The target is a GCN5-like N-acetyltransferase from Pseudomonadota, possibly a single domain of the protein. Its site is a largely helical surface, rich in charged side chains and bordered by loops. The binder is an antibody Fv.

Target sequence: MLARVAIRRYLDVERTVRLDDDIDAIFFEASNTKSFENEAARLAFRERWLGRYLRDDPQFAYLAVTPKGNVVGYLVGSVDGPASNRSAEAGGIAAFRDVNKLYPAHLHVNMAPLYRGLGIGGRLIDAFIADARHAEAAGVHVVTGATSANVRFYNRNGFREIARGGPADTLVCLVRAFG

Starting design: VH: EVQLVESGGGLIQPGGSLRLSCAASGLDFGNRAYSWVRQAPGKGLEWVSVIWASGTTDYADSVKGRFTISRDNSKNTLYLQMNSLRAEDTAVYYCARHNHSKLSWGQGTLVTVSS VL: DIQMTQSPSSLSASVGDRVTITCQASQDIGEYLNWYQQKPGKAPKLLIYDADDLHTGVPSRFSGSGSGTDFTFTISSLQPEDIATYYCQQLKILPLTFGQGTRLEIK

Predicted complex (target, then binder):
């Protein structure tokens, strides 16, 4: 039987010892980077892709939560421009510079493996977009591997490829404009 | 399947120091929280400390300032540095891995603090 | 801190008996409660998590129930291998706390 999940704002959920453990497990399980040279590298990776969003932009963080309080998916994001989001600029990809100027809002979304493909990621994105439109963002971008299954996921959620970049054009930037 | 093996216990005099190790295998070590839990001979279980995947740490009041939890992800090893040991720290020390609300336990290592 | 109080502290029962152990939290812990079995000289072993969920590989004679502050652990038909001390533990907030334990013996 499939557990029902609710989409909750990160700031609205009860704080328990389980909450952060679930989020971190989803983050590291979803990552293509599975090993690190040292602890400092691991913590920098977590900070760049997860931690700073939970600290600096918690109002743009959303959780998929089961009835027993397990977190099975999350979205973190920001509506701020490149100057306030140094990780996006530290990516250093010239092909994405103009997109970052036009659509500085961005997000990262991850699901626990058993909850993938059930439309829950799309529900997380919808919650972010509602708040981002209230904050008057013009649209949102994501960057992912050009051959990743994530491209189909984002296409189904109204994102369109706008640029390719990185070594050998292995990365794509996808945008959903708010019209 | 998680396997956890503690080591480093032994006999130490009050005021002494000891470092415990917990070797983890068969899992993604740094991505979960780990706790130390102790049990004095013939007594119940007492949580001692936790290290989170974020790297932050928490301690029971009875050990704050004396014990330090840490880990080395390159060696899949959790540590507990115990300083200023007291007789009441005598216990079997277990490491435990958190997986949501589930704890998986090692076999324990005995620390005896006695003159 | 959340105090966990178990009852009884010890009990004796015959093989085949239904055994009930209770655990009371000093404040509402929802369903954030685990039950452990500990045999002499061994580490604690998880039996029940989240108040009523049976851990993988644990026999179905073991069960848990309750939420909030009052929790019950049950062995439906006691077996000789069930001789152990049983602990409840809350996992809602730090410090993580355990009941004082219930020693179960066979008559």
């Amino acid at each position: 039987m499939l557990a029902r999940v609710a989409i909750r704002r990160y700031l609205d959920v009860e704080r328990t010892v389980r909450l952060d453990d679930d989020i971190d497990a989803i983050f590291f399980e979803a990552s293509n980077t599975k090993s690190f040279e040292n602890e400092a590298a691991r913590l920098a990776f977590r900070e760049r892709w997860l931690g700073r969003y939970l600290r600096d932009d918690p109002q743009f963080a959303y959780l998929a939560v089961t009835p027993k309080g397990n977190v099975v998916g999350y979205l973190v994001g920001s509506v701020d421009g490149p100057a306030s989001n140094r990780s996006a600029e530290a990516g250093g990809i010239a092909a994405f510079r103009d997109v970052n100027k036009l659509y500085p809002a961005h997000l990262h979304v991850n699901m626990a493996p058993l909850y993938r493909g059930l439309g829950i990621g799309g529900r997380l994105i919808d919650a972010f977009i509602a708040d981002a439109r209230h904050a008057e963002a013009a649209g949102v971008h994501v960057v992912t591997g050009a051959t990743s299954a994530n491209v189909r996921f984002y296409n189904r959620n109204g994102f369109r490829e706008i640029a390719r970049g990185g070594p050998a054009d292995t990365l794509v930037c996808l945008v959903r404009a708010f019209g | 399947e998680v396997q956890l093996v503690e080591s480093g216990g032994g006999l130490i005099q009050p005021g002494g120091s000891l470092r415990l190790s917990c070797a983890a295998s068969g899992l993604d070590f740094g991505n979960r929280a780990y706790s130390w839990v102790r049990q004095a001979p013939g007594k119940g279980l007492e949580w001692v400390s936790v290290i989170w995947a974020s790297g932050t740490t928490d301690y029971a009041d009875s050990v704050k300032g004396r014990f330090t939890i840490s880990r080395d992800n390159s060696k899949n090893t959790l540590y507990l540095q115990m300083n200023s040991l007291r007789a009441e720290d005598t216990a079997v020390y277990y490491c435990a891995r958190h997986n949501h609300s589930k704890l998986s336990w090692g076999q324990g290592t005995l620390v005896t603090v006695s003159s | 801190d959340i105090q966990m109080t178990q009852s009884p502290s010890s009990l004796s029962a015959s093989v085949g008996d239904r055994v009930t152990i209770t655990c009371q939290a000093s404040q509402d812990i929802g369903e954030y409660l685990n039950w452990y079995q500990q045999k002499p000289g061994k580490a604690p072993k998880l039996l029940i998590y989240d108040a009523d969920d049976l851990h993988t590989g644990v026999p179905s004679r073991f069960s848990g129930s309750g939420s909030g502050t009052d929790f019950t652990f049950t062995i439906s038909s006691l077996q000789p291998e069930d001789i152990a001390t049983y602990y409840c533990q809350q996992l809602k907030i730090l410090p993580l706390t355990f009941g004082q334990g219930t020693r179960l013996e066979i008559k």

Binder residues carry HC or LC, for heavy or light chain, and unlabelled residues belong to the target. Numbering runs sequentially along each chain, not by an antibody scheme. Every structure and outcome here is a computer prediction, not a measurement. Each variant is built on the current lead and compared with it, beginning with the starting design.

What happens with HC p.Trp52Tyr, in CDR-H2?

Result: The modelled interaction gets weaker. The tryptophan packs against Val17, whereas the tyrosine lies against Asp20. HC Arg32 gains a salt bridge to Asp22, but in this setting that apparently does not make up for the lost hydrophobic contact.

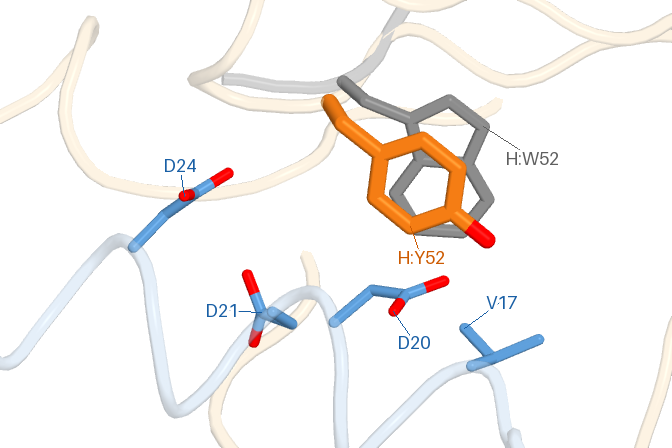
HC p.Trp52Tyr near Val17, Asp20, Asp21 and Asp24, with the old side chain gray, the new one orange and target residues blue. Dashes in these pictures mark polar contacts in a single prediction; a bond that most other predictions lack is treated as absent in the text.

How does HC p.Gly55Arg, in the same loop, fare?

Result: The modelled interaction becomes much weaker, and the binder has no reliable placement. The glycine only grazes Leu43. A long, positive side chain may crowd this spot or repel nearby Arg42, or the loop may need glycine's flexibility.

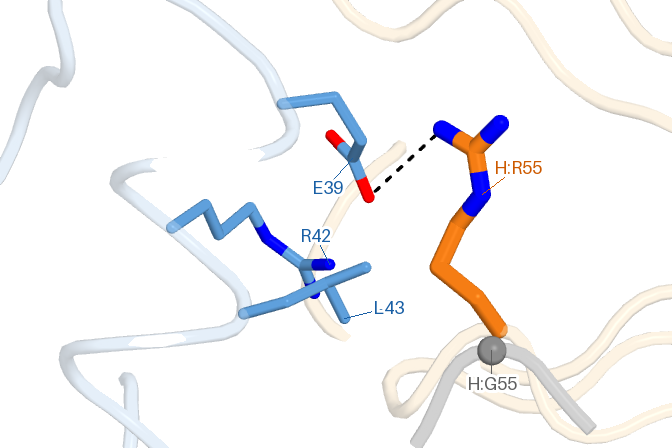
HC p.Gly55Arg beside Glu39, Arg42 and Leu43.

What does LC p.Glu31Thr do in CDR-L1?

Result: The modelled interaction gets stronger, and this variant becomes the current lead. The glutamate packs against Lys68 and forms a salt bridge with it. Threonine hardly reaches that lysine, but LC Asp50 now packs against it. With LC Asp52 and LC Asp53 already pairing with Lys68, another acid may be surplus.

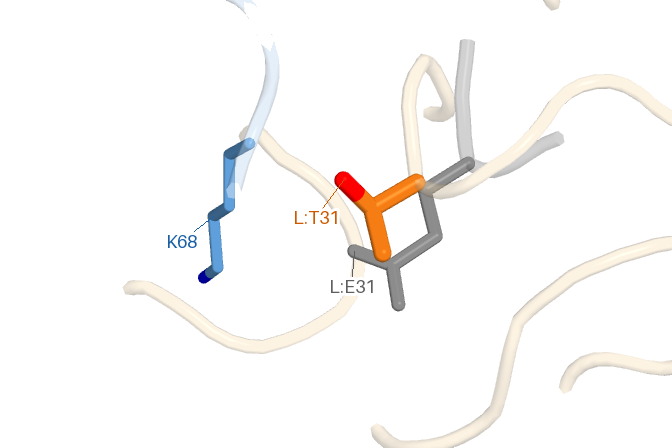
LC p.Glu31Thr next to Lys68.

What about HC p.Trp52Tyr + LC p.Thr31Asp?

Result: The modelled interaction is far weaker, with no dependable binding arrangement. In the current lead, HC Trp52 rests on Val17 and Asp21, while LC Thr31 just brushes Lys68. Shrinking the ring and returning an acid to the light chain's acidic cluster could both contribute.

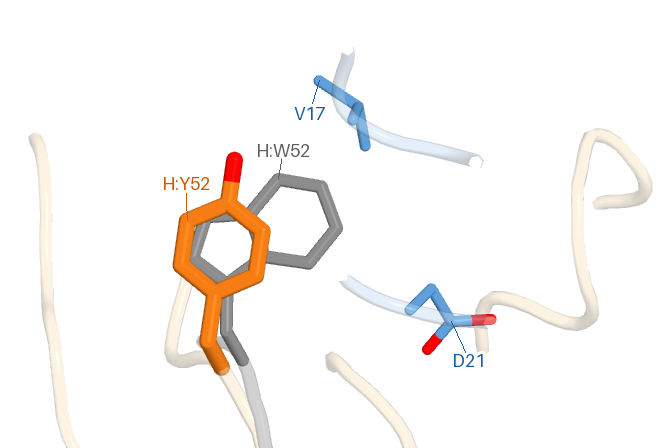
HC p.Trp52Tyr with Val17 and Asp21.

How does the interface respond to HC p.Ser54Arg + LC p.Tyr32Arg?

Result: The modelled interaction weakens. HC Arg54 still packs against Arg46 but lacks the serine's backbone hydrogen bond to Asp24. LC Arg32 gives up the tyrosine's packing on Thr16 and Arg18 for hydrogen bonds to Asn70 and the Gly69 backbone.

Polar contacts appear elsewhere, including a salt bridge from HC Arg71 to Glu39, but HC Arg32 loses its hold on Asp21 and Ala25. Both replacements put positive charge where the old side chain touched a target arginine, a plausible cost, though neither is tested alone.

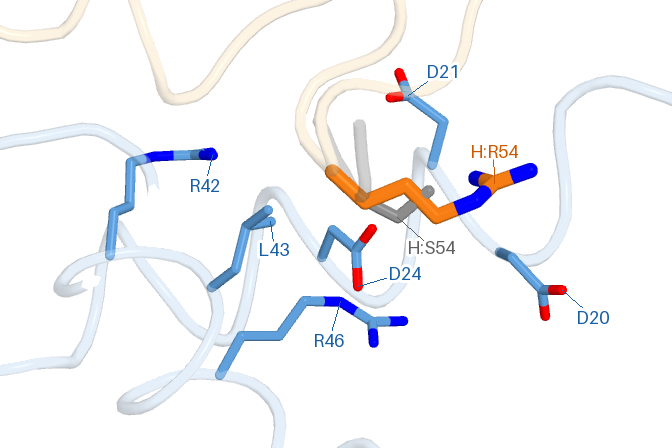
HC p.Ser54Arg among Asp20, Asp21, Asp24, Arg42, Leu43 and Arg46.

What follows from LC p.Leu94Ser, in CDR-L3?

Result: The modelled interaction gets much weaker, and the complex can no longer be placed with confidence. The leucine packs against Val17, a nonpolar foothold on a charged surface. Small, polar serine probably cannot cover it.

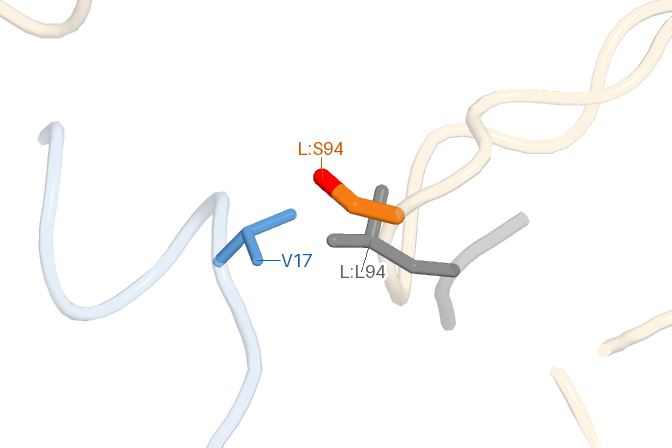
LC p.Leu94Ser beside Val17.

And HC p.Ala53Phe, in CDR-H2?

Result: A far weaker modelled interaction follows, without a trustworthy pose. The alanine sits against Asp24 and makes a backbone hydrogen bond to Arg42. So close an approach probably leaves no room for a phenyl ring.

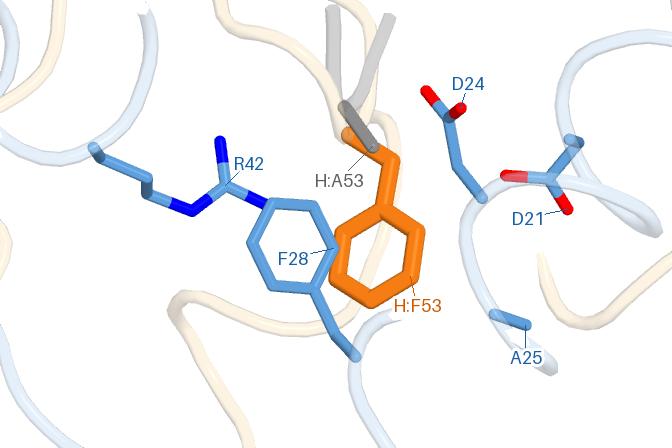
HC p.Ala53Phe among Asp21, Asp24, Ala25, Phe28 and Arg42.

What is the effect of LC p.Asp50Ala, in CDR-L2?

Result: The modelled interaction is essentially unchanged, and the current lead stays. Alanine loses the salt bridge to Arg18 but keeps the packing and backbone hydrogen bond with Lys68. The salt bridge seems to add little, perhaps because pairing charges also means stripping water from them.

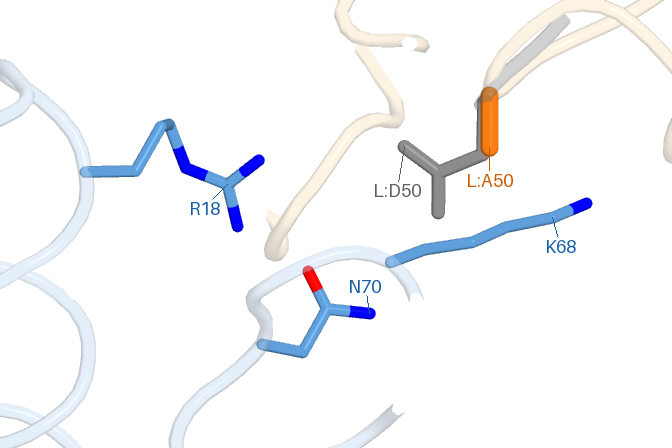
LC p.Asp50Ala near Arg18, Lys68 and Asn70.

What happens with HC p.Trp52Tyr + HC p.His100Ser?

Result: The modelled interaction strengthens, and both replacements enter the current lead. In CDR-H3, the histidine packs against Asp22 and hydrogen-bonds to it. Serine keeps that bond, adds one to Asn70 and makes a backbone hydrogen bond to Asp21, suggesting that a small hydroxyl side chain fits this polar niche.

HC Tyr52 again trades the tryptophan's contacts for packing on Asp20. Its earlier showing makes the serine a tempting explanation, but the serine is never tested alone, so the gain belongs to the pair.

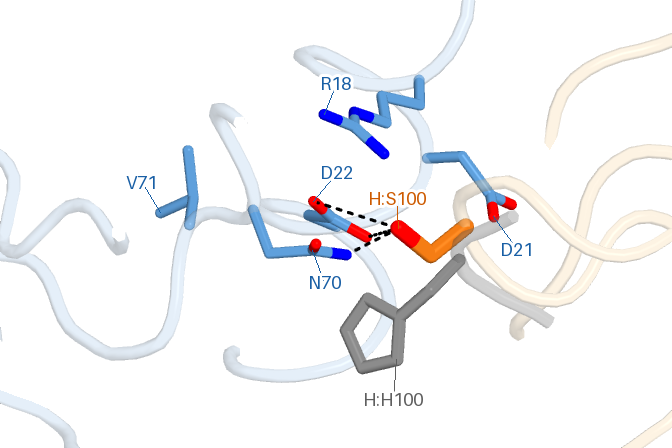
HC p.His100Ser among Arg18, Asp21, Asp22, Asn70 and Val71.

How does HC p.Ser54Thr fare?

Result: The modelled interaction gets weaker. Threonine packs against Arg46 just as serine does, but HC Tyr52 loses its contact with Asp20. The added methyl group may nudge a closely fitted CDR-H2.

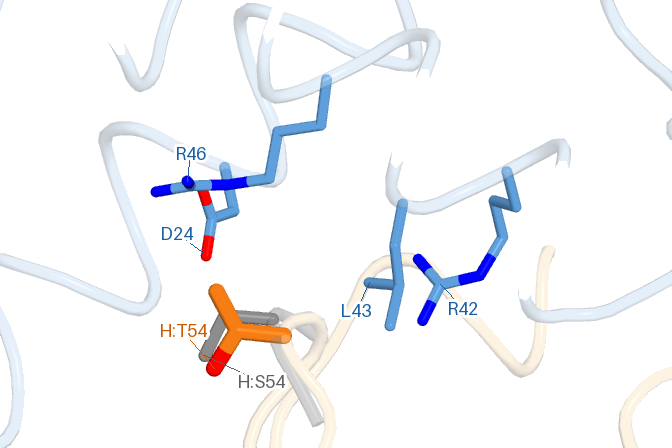
HC p.Ser54Thr near Asp24, Arg42, Leu43 and Arg46.

What about HC p.Asn31Asp + HC p.Ser100Leu?

Result: The modelled interaction weakens sharply, leaving no credible pose. HC Asn31, in CDR-H1, packs on Phe28, and aspartate brings negative charge toward an already acidic helix. Leucine has no hydroxyl to bond with Asp22 and Asn70 as HC Ser100 does. Either change, or both, could be responsible.

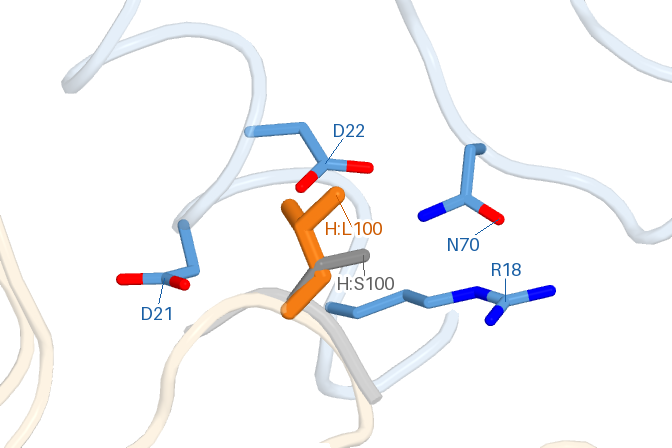
HC p.Ser100Leu, overlaid on the earlier design's pose, with Arg18, Asp21, Asp22 and Asn70.

What does LC p.Thr31Asp do by itself?

Result: The modelled interaction is weaker. Aspartate packs against Lys68, which threonine scarcely touches, yet forms no salt bridge, and HC Arg32 loses its bridge to Asp22. Both acids now trail threonine here, suggesting that negative charge suits this position poorly.

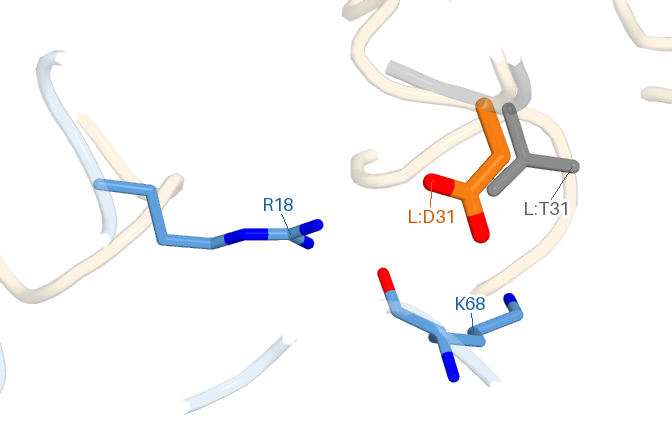
LC p.Thr31Asp near Arg18 and Lys68.

What comes of LC p.His55Glu, in CDR-L2?

Result: The modelled interaction gets stronger, making this variant the current lead. Neither side chain keeps a steady contact with the target, although LC Leu91 now packs against Val17. The effect may be indirect, and the contacts do not reveal how it arises.

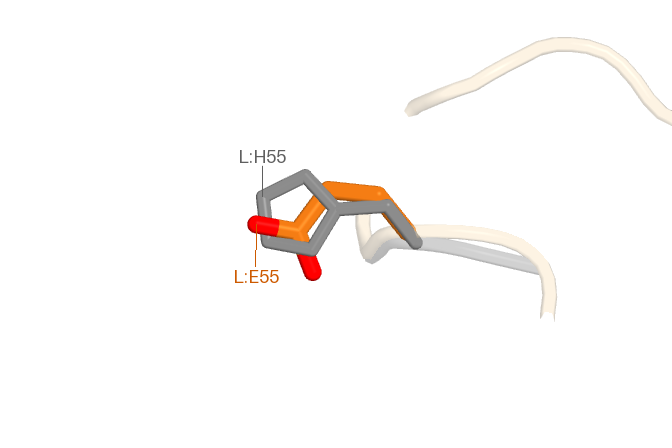
LC p.His55Glu, with no target residue near enough to draw.

How does the interface respond to HC p.Ser101Trp, in CDR-H3?

Result: The modelled interaction becomes much weaker, and the binder's position is uncertain. The serine only skims Arg18, but a light contact need not mean spare room. A bulky indole probably crowds the polar niche occupied by HC Ser100.

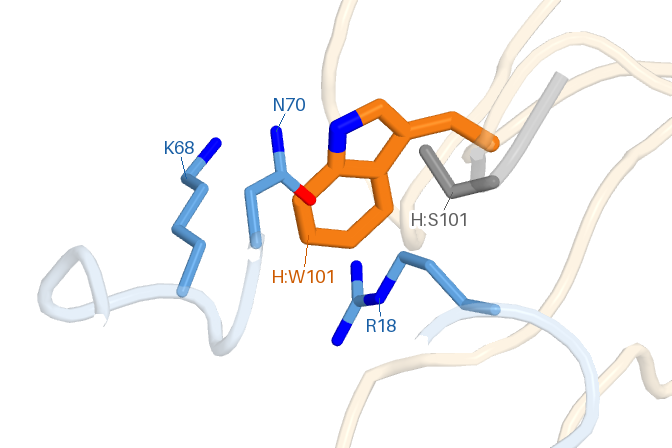
HC p.Ser101Trp near Arg18, Lys68 and Asn70.

What happens with LC p.Asp53Phe, in CDR-L2?

Result: The modelled interaction weakens. Phenylalanine packs against Lys68 but cannot reproduce the aspartate's salt bridge. The hydrogen bond to Arg18 passes from HC Ser100 to HC Ser101, and LC Leu91 leaves Val17. This acid appears more useful than the one at LC position 50.

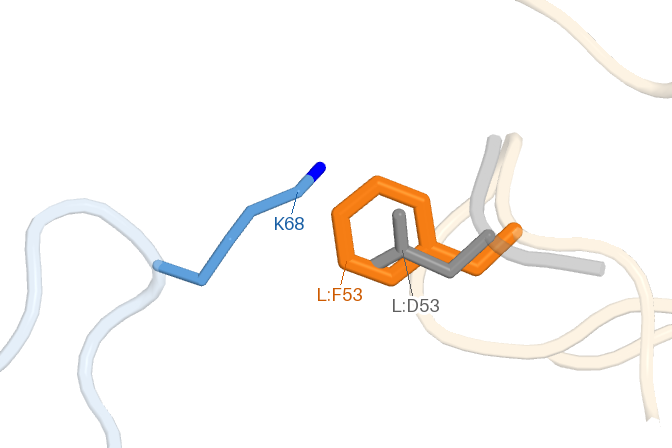
LC p.Asp53Phe beside Lys68.

The best design overall carries HC p.Trp52Tyr + HC p.His100Ser + LC p.Glu31Thr + LC p.His55Glu. Its modelled interaction is far stronger than that of the starting design, and its interface is predicted with confidence.

Final design: VH: EVQLVESGGGLIQPGGSLRLSCAASGLDFGNRAYSWVRQAPGKGLEWVSVIYASGTTDYADSVKGRFTISRDNSKNTLYLQMNSLRAEDTAVYYCARHNSSKLSWGQGTLVTVSS VL: DIQMTQSPSSLSASVGDRVTITCQASQDIGTYLNWYQQKPGKAPKLLIYDADDLETGVPSRFSGSGSGTDFTFTISSLQPEDIATYYCQQLKILPLTFGQGTRLEIK

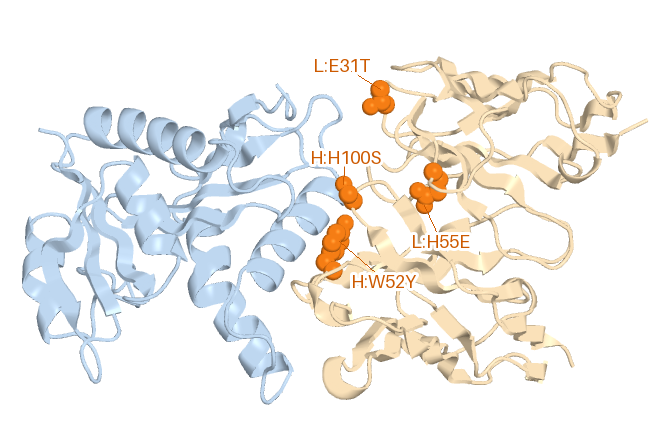
The whole final complex, with the target pale blue, the binder pale orange and side chains that differ from the start as orange spheres.

For this target, the predictions favor nonpolar cover for Val17, supplied by LC Leu94 and LC Leu91, and polar partners for Asp21 and Asp22, supplied by HC Arg32 and HC Ser100. That serine also reaches Arg18 and Asn70, and it is favored in combination with HC Tyr52, which rests on Asp20. Near Asp24, Arg42, Leu43 and Arg46, they favor a compact CDR-H2 with HC Ala53, HC Ser54 and HC Gly55.

Lys68 pairs with the acids LC Asp52 and LC Asp53, while neutral threonine does best of the residues tried at LC position 31. LC Asp50 can give up its charge, and LC Glu55 is favored without touching the target. The final model also has LC Tyr32 on Thr16 and Arg18, LC Lys92 paired with Glu14, and HC Asn31 on Phe28, though none is tested alone.

The predictions argue against extra bulk at HC positions 53 to 55 and 101, a small polar residue at LC position 94, an acid at LC position 31, and trading the charge at LC position 53 for an aromatic ring.